Researcher: The target is a SUI1 domain-containing protein: MPPQQQTAYLHRESGGRGGKVVSVVKNLILTEEDMKALAKKLKQECGTGGTVKDGMIEIQGEHRQRMAEVLRKLGYKVKIAGG

The starting antibody Fv, numbered sequentially along each chain, is: VH: EVQLVESGGGLVQPGGSLRLSCAASGFTFSINSMNWVRQAPGKGLEWVGEIGDKSKSGTTHYAESVKGRFTISRDDSKNSLYLQMNSLKTEDTAVYYCARLGEDYYDDDEPYEYGQPWGQGTTVTVSS VL: DIVMTQTPLSLSVTPGQPASISCKSSQSLVDDAGVNALNWVLQKPGQSPQRLIYEASNRASGVPDRFSGSGSGTDFTLKISRVEAEDVGVYYCMQSYEWRTFGQGTKLEIK

Here is the predicted structure of the unmutated complex.
Amino acid sequence: MPPQQQTAYLHRESGGRGGKVVSVVKNLILTEEDMKALAKKLKQECGTGGTVKDGMIEIQGEHRQRMAEVLRKLGYKVKIAGG
Amino acid sequence: EVQLVESGGGLVQPGGSLRLSCAASGFTFSINSMNWVRQAPGKGLEWVGEIGDKSKSGTTHYAESVKGRFTISRDDSKNSLYLQMNSLKTEDTAVYYCARLGEDYYDDDEPYEYGQPWGQGTTVTVSS
Amino acid sequence: DIVMTQTPLSLSVTPGQPASISCKSSQSLVDDAGVNALNWVLQKPGQSPQRLIYEASNRASGVPDRFSGSGSGTDFTLKISRVEAEDVGVYYCMQSYEWRTFGQGTKLEIK
């Protein structure tokens, strides 16, 4: 699905991780290949590690604002979960 | 409008079983972790457990007081959350709430879907 | 498990006067991004609970600015600058650092 037809949801997740925080992109409708490419771009732009799991992209640490900027430049609508 | 509606409460004897349901609407259920919280008569709130969304592979976690007896499940195609309660004790008597305890959503740093939605609760009474 | 301890457990306040509620956790609630995973929840009489404060100090949408949260690590405070009749109910802190745990609750009444 093209970026302009999707809304990406950015979540901050920390519970049950020993105090470690991840930023997660959810609600994506992409091929496995495109998912990996987007994850690579997000990891590069945030300067950190991350993974693709169950159709979602996890980026280590708190990076939701930077990730939102990247996703919006690619044409996605973005909603950021606060807190 | 965001809504959570619990059902399935009732009177049950100790050692019995009961299944609660929670119907969700007005938000994207499948990407949110969901929680059960209970409140015994005249008492405070007690977290019962959480089930993760797909990003957490639907993993469940429970309070020690219910571990091994209660099972949380979800059906994302029906926007529904469930609580299976087995081996019920009189101490399990409470109003049971379905809740999304995760964060509010923002758009351009403005919050959307404000608040932390809770249902109105369903009453479970465990008594001889 | 993280234990959350509230004081006082009951509070009677003259309308227009301030109120303060303390919440202490058995361990630090600061995550590796520097955020305190501490929430304040209000349950008004006959109603379901509602969130007032998240991340220790951020007001949820629609919550009046007379409510403020502060604190870090293990010690947290909810303040109401001028109590109104509509503020009656039971106030809970809830940690979200390692799953969830509620404090015992603080019942606020108008005298």

Modeller: All structures and binding effects here come from computation, not measurement.

Researcher: What does heavy I31F do in the first trial?

Modeller: Predicted affinity decreases sharply. In CDR-H1, Ile31 rests against target Tyr9, Lys26 and Asn27, with a backbone hydrogen bond to Lys26. The phenylalanine cannot be placed reliably, so crowding by its ring is only a guess. The starting design remains the incumbent, the best so far, on which the next trial builds.

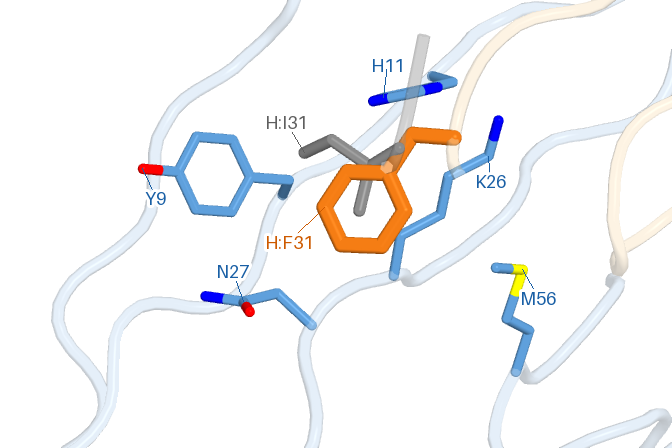
Heavy I31F near target Tyr9, Lys26 and Asn27, with the old side chain gray, the new one orange and target residues blue. Throughout, dashed lines are the polar contacts of just the one model drawn; the discussion ignores those that don't recur across predictions.

Researcher: And heavy Y105W, in CDR-H3?

Modeller: That is a predicted loss, so tyrosine stays. Heavy Tyr105 lies against target Tyr9, His11 and Ala81 and hydrogen-bonds to His11. Tryptophan is larger and lacks the hydroxyl, which may matter, but its pose is uncertain.

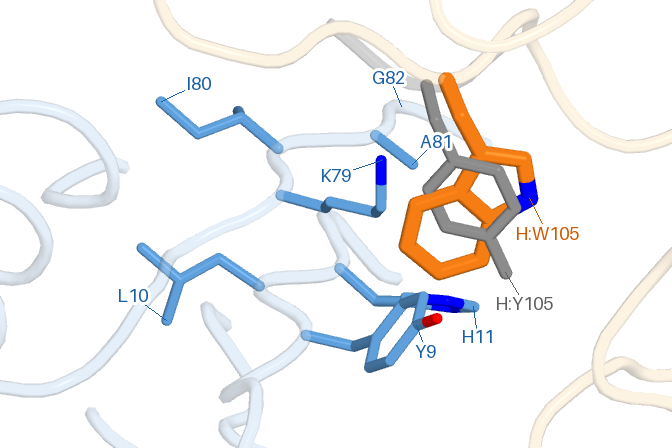
Heavy Y105W with target Tyr9, His11 and Ala81.

Researcher: What about heavy Y106L, next door?

Modeller: Computed binding is about level, and the incumbent stands. Leucine keeps the backbone hydrogen bond to target Ile80, while its packing shifts from Ile80 to Gly82. Heavy Asp108 loses its salt bridge to target Arg72. The backbone pairing may matter more here than the ring.

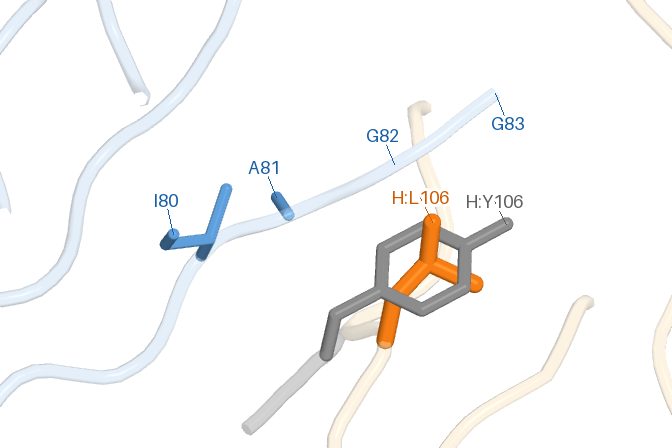
Heavy Y106L beside target Ile80 and Gly82.

Researcher: Suppose heavy Y106A comes with heavy D107Y.

Modeller: Predicted affinity hardly moves, and neither is kept. Alanine only grazes target Lys79 and Ile80, without the backbone bond. Heavy position 107 goes from brushing target Arg72 and Val78 to packing against Lys79, which might compensate.

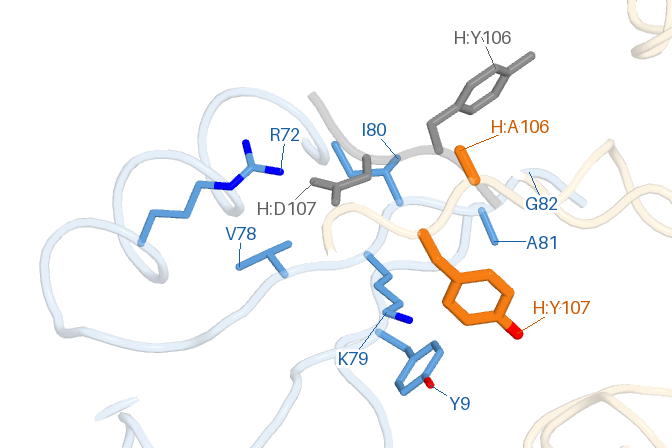
Heavy Y106A and D107Y with target Arg72, Lys79 and Ile80.

Researcher: How does heavy S55D fare in CDR-H2?

Modeller: It is expected to reduce affinity and is dropped. The serine hydrogen-bonds to target Lys26 and touches Met56. Aspartate has no dependable pose, though more negative charge could be unwelcome where heavy Asp53 already sits near target Glu13.

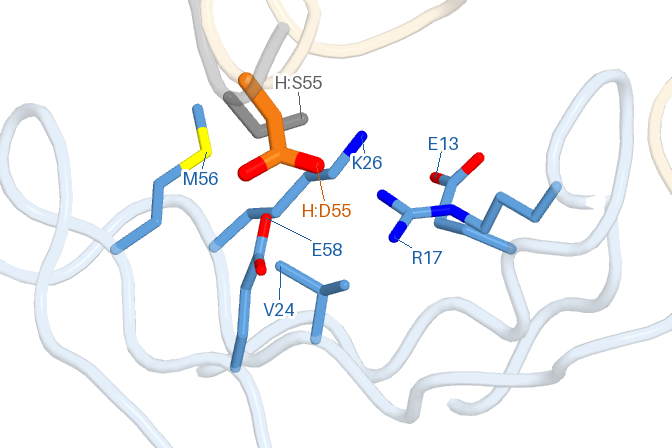
Heavy S55D among target Glu13, Lys26 and Met56.

Researcher: On the light chain, what follows from A37L?

Modeller: The modelled interface improves, making this the incumbent. In CDR-L1, Ala37 has no stable target contact, and leucine only just reaches Arg12 and Ser14. However, light Asp31 gains packing and a hydrogen bond with target Ser14, and light Tyr97 pairs backbones with target Gly16, while light Asp32 lets go of target Val21. Leucine may act indirectly, by settling the nearby loops.

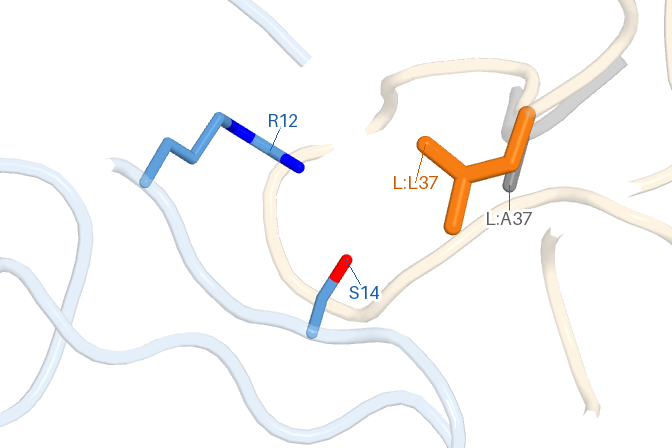
Light A37L with target Arg12 and Ser14.

Researcher: What does heavy N32Y do in CDR-H1?

Modeller: Computed binding is essentially unchanged, so asparagine stays. The ring turns a glancing contact with target His11 into packing, but heavy Tyr105 loses its hydrogen bond to that histidine, and heavy Lys54 leaves target Asp54. These effects may cancel.

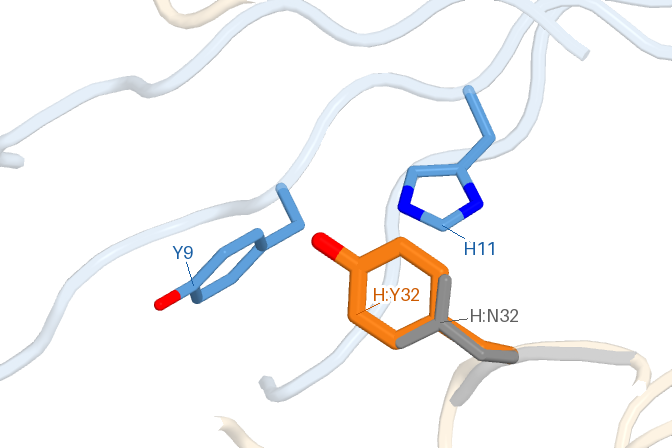
Heavy N32Y beside target Tyr9 and His11.

Researcher: And heavy T28I together with heavy E103Y?

Modeller: A large predicted gain, and both join the incumbent. In CDR-H1, Thr28 skims target Tyr9 and Asn27, whereas isoleucine packs against Tyr9. In CDR-H3, Glu103 scarcely meets target Gly82 in the previous incumbent, whereas tyrosine covers Ala81, Gly82 and Gly83. Light Tyr54 also gains contact with those glycines. Both replacements plausibly bury more nonpolar surface, but their shares cannot be separated.

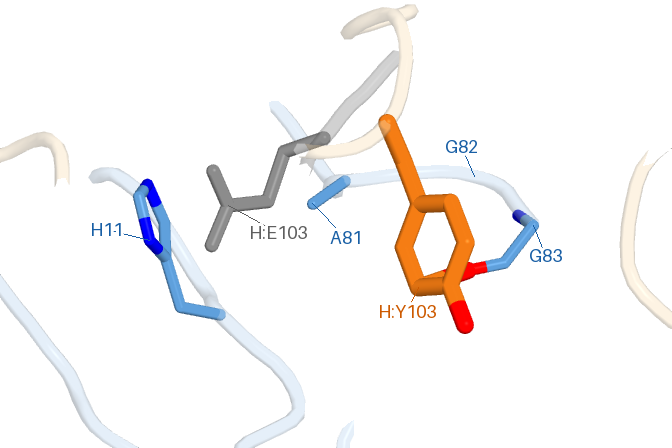
Heavy E103Y with target Ala81, Gly82 and Gly83.

Researcher: What happens with heavy K56R, in CDR-H2?

Modeller: Predicted affinity holds steady, and lysine is retained. Its salt bridge to target Glu13 gives way to a hydrogen bond from arginine to the Gly15 backbone, near the like charge of target Arg17. That bridge appears replaceable.

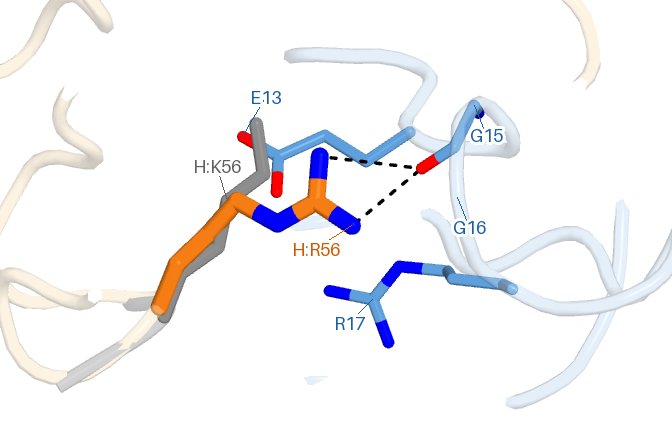
Heavy K56R near target Glu13, Gly15 and Arg17.

Researcher: Back at heavy position 31, how about I31M?

Modeller: Computed binding goes down, so isoleucine stays. Methionine preserves the packing with target Tyr9 and Lys26 and the backbone bond, and adds Asn27, so the contacts do not explain the result. Taken with the phenylalanine trial, it suggests a preference for a compact, branched side chain.

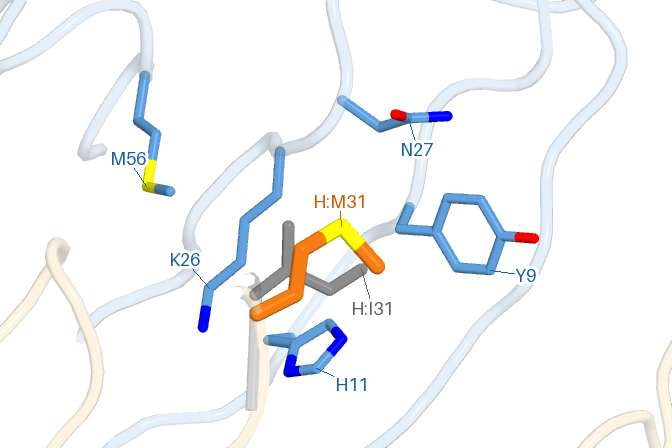
Heavy I31M with target Tyr9, Lys26 and Asn27.

Researcher: What comes of heavy Y106E plus light D31E?

Modeller: The modelled interface deteriorates badly, and both are discarded. Heavy position 106 loses its backbone bond to target Ile80 and its packing on Ile80 and Gly82, while its CDR-H3 neighbours rearrange their backbone pairing. Light Glu31 still touches target Gly19 and Val21 but lacks aspartate's salt bridge to Arg12, despite having the same charge. Either replacement could be responsible.

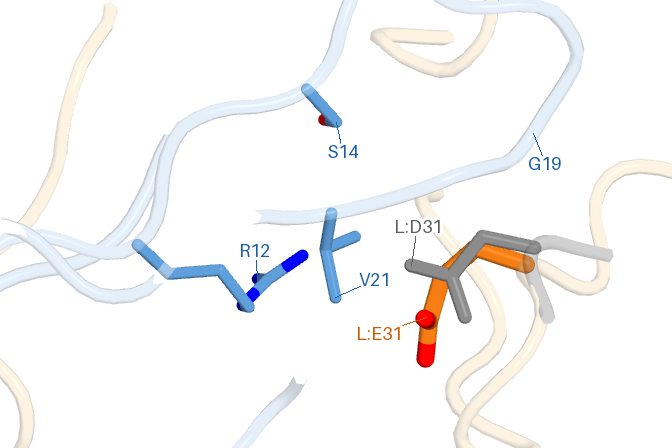
Light D31E with target Arg12, Gly19 and Val21.

Researcher: And heavy D107Y with light W99T?

Modeller: Predicted affinity decreases, leaving the incumbent in place. Heavy Tyr107 packs against target Gln65 and Ile80, where aspartate has only faint contacts nearby. In CDR-L3, though, the small threonine loses tryptophan's contact with target Gly16. Hydrogen bonds from heavy Ser57 to target Lys53 and from heavy Tyr105 to target His11 also vanish, so the cause is not isolated.

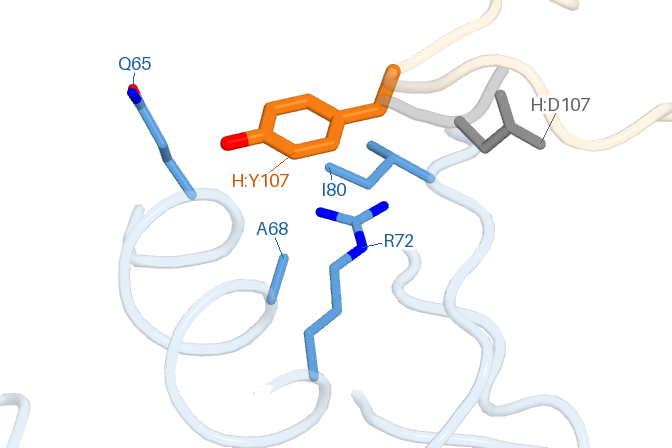
Heavy D107Y near target Gln65, Arg72 and Ile80, with the old binder laid onto the new pose.

Researcher: What about light Y54N, in the framework?

Modeller: There is no clear predicted change, and it is not adopted. Asparagine gives up tyrosine's packing against target Gly82 and Gly83, and heavy Ser55 loses its hydrogen bond to target Lys26. Those contacts seem to contribute little.

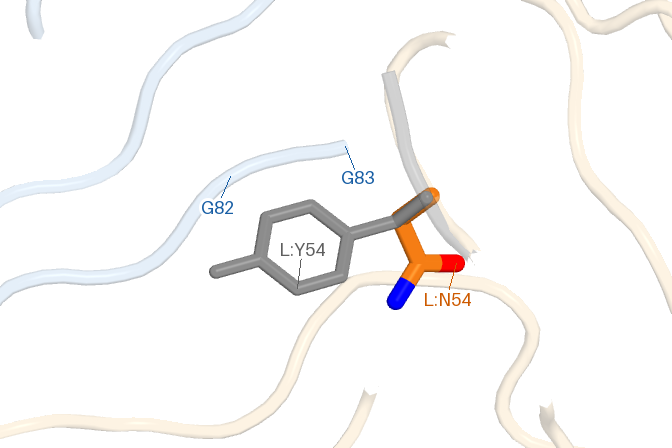
Light Y54N beside target Gly82 and Gly83.

Researcher: How does light D31Y fare?

Modeller: Computed binding goes down steeply, so aspartate stays. Tyrosine lies against target Ser14, Gly19 and Val21 but cannot form the salt bridge to Arg12. Light Glu55 takes up a bridge to that arginine, yet light Val35 loses contact with it, and light Asp32 stops packing on target Gly19. A bridge from elsewhere apparently cannot substitute for the original CDR-L1 arrangement.

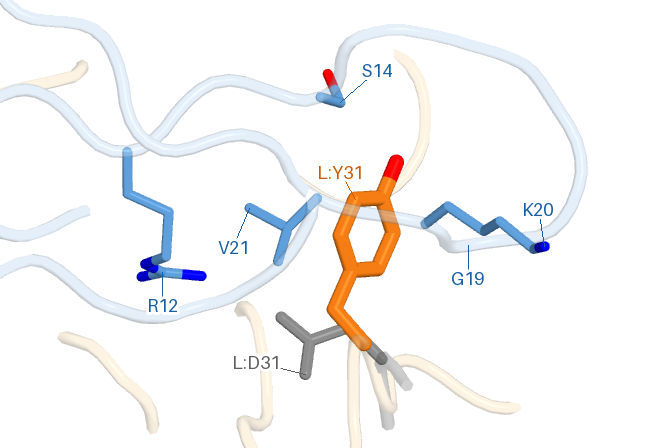
Light D31Y among target Arg12, Ser14, Gly19 and Val21.

Researcher: And light D31W?

Modeller: A large predicted loss, and it is set aside. Tryptophan's placement is unresolved, so its contacts offer no explanation. Still, every replacement tried here fits the idea that this spot beside target Arg12 needs a short acidic side chain.

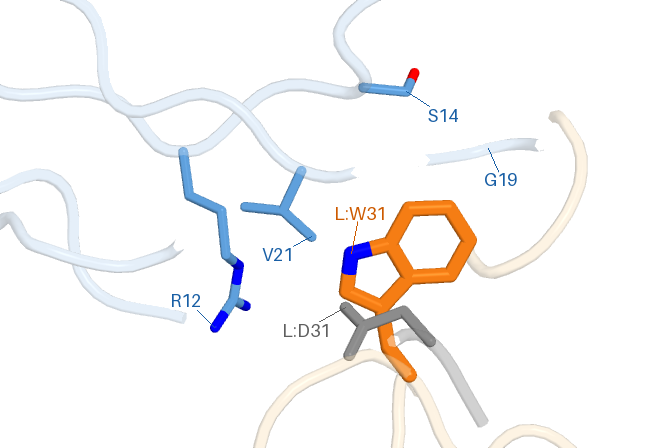
Light D31W with target Arg12, Gly19 and Val21.

Researcher: What does heavy N32Y do on the present incumbent?

Modeller: Here predicted affinity increases, and it is carried forward. Tyrosine again packs against target His11, which asparagine only brushes, but now heavy Tyr105 keeps its His11 hydrogen bond and gains target Lys79 and Ile80. Heavy Tyr103 trades packing on target Ala81 for a backbone bond to Gly82. The links from heavy Ser55 to target Lys26 and light Tyr54 to target Gly82 are lost. Heavy Ile28 and Tyr103, absent in the earlier trial, may let the ring fit more productively.

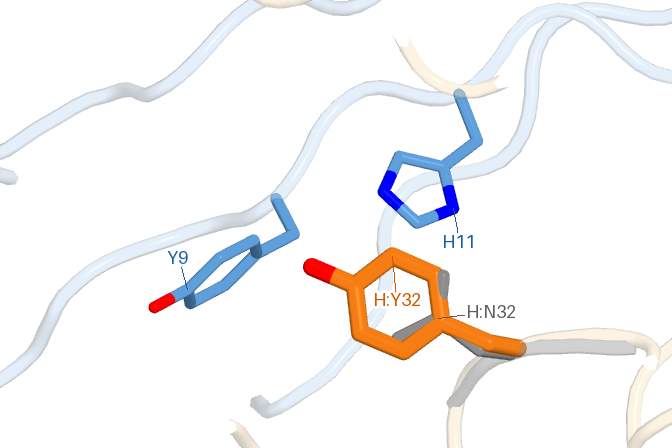
Heavy N32Y with target Tyr9 and His11.

Researcher: What about heavy Y103L combined with heavy Y105W?

Modeller: The pair is expected to reduce affinity, so both tyrosines remain. Leucine touches target His11 and Ala81 but lacks the backbone bond to Gly82. Tryptophan leaves target Tyr9 and His11, lying along Ile80, Gly82 and Gly83 and bonding to the Gly82 backbone. Heavy Asp104 and Tyr106 lose their own backbone bonds, suggesting that the loop slips along the target strand.

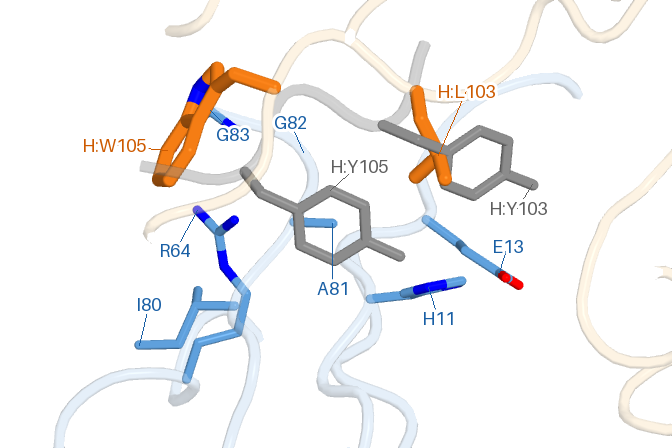
Heavy Y103L and Y105W with target His11, Ile80 and Gly82.

Researcher: And heavy I28V with light A33K?

Modeller: The modelled interface deteriorates markedly, and neither is kept. Valine, like isoleucine, packs against target Tyr9. Light Ala33 grazes target Arg12, Val21 and Glu62, while lysine settles on Val21. Light Glu55 and Tyr97 lose hydrogen bonds to target Gly83 and Gly19 respectively, although heavy Glu110 and Glu113 gain salt bridges to target Lys79. Positive charge near target Arg12 may disturb the light chain, but a cost from valine cannot be excluded.

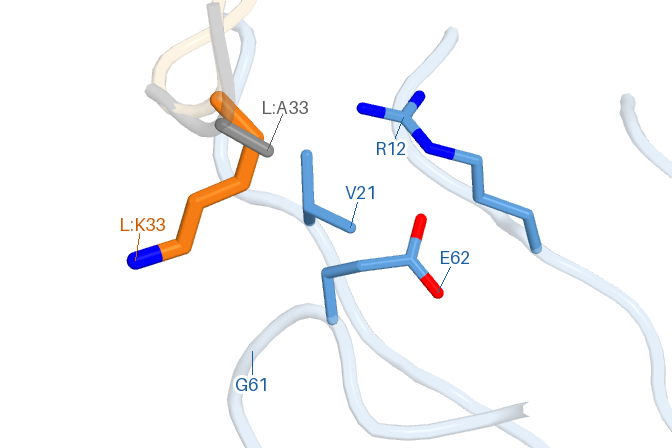
Light A33K near target Arg12, Val21 and Glu62.

Researcher: Which design comes out best overall?

Modeller: The one carrying light A37L and heavy T28I, N32Y and E103Y. Its predicted binding is far better than the starting design's, and its interface is modelled with confidence.

Its sequence is: VH: EVQLVESGGGLVQPGGSLRLSCAASGFIFSIYSMNWVRQAPGKGLEWVGEIGDKSKSGTTHYAESVKGRFTISRDDSKNSLYLQMNSLKTEDTAVYYCARLGYDYYDDDEPYEYGQPWGQGTTVTVSS VL: DIVMTQTPLSLSVTPGQPASISCKSSQSLVDDAGVNLLNWVLQKPGQSPQRLIYEASNRASGVPDRFSGSGSGTDFTLKISRVEAEDVGVYYCMQSYEWRTFGQGTKLEIK

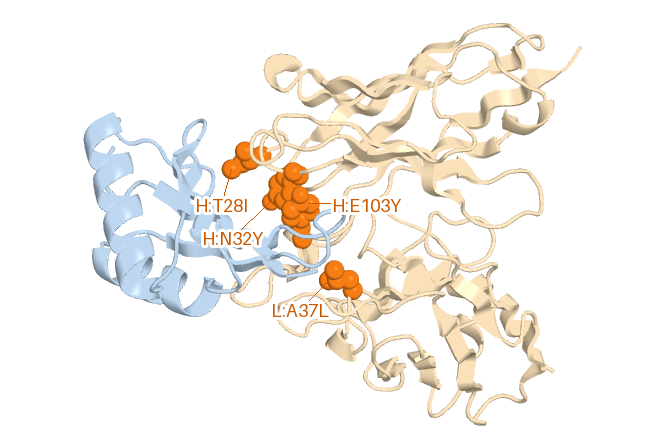
The whole final complex, with the target pale blue, the binder pale orange and side chains that differ from the start as orange spheres.

Researcher: So what does this target want from a binder?

Modeller: The predictions favor nonpolar and aromatic cover over target Tyr9 and His11: isoleucines at heavy 28 and 31, and tyrosines at heavy 32, 103 and 105. The gain from Ile28 and Tyr103 belongs to the pair, and Tyr32 helps only with them present. CDR-H3 does best with its backbone paired to target Ile80 and Gly82, and in the best model heavy Asp107 and Asp108 meet target Arg72 and Lys79. On the light chain, the predictions favor aspartate at 31 facing target Arg12, and leucine at 37 on the edge of the interface.

Heavy 56 and 106 and light 54 tolerate some change. The predictions argue against larger residues at heavy or light 31, tryptophan at heavy 105 and aspartate at heavy 55. Glutamate at heavy 106, lysine at light 33 and removing light Trp99 are also suspect, though each appears only in a paired trial.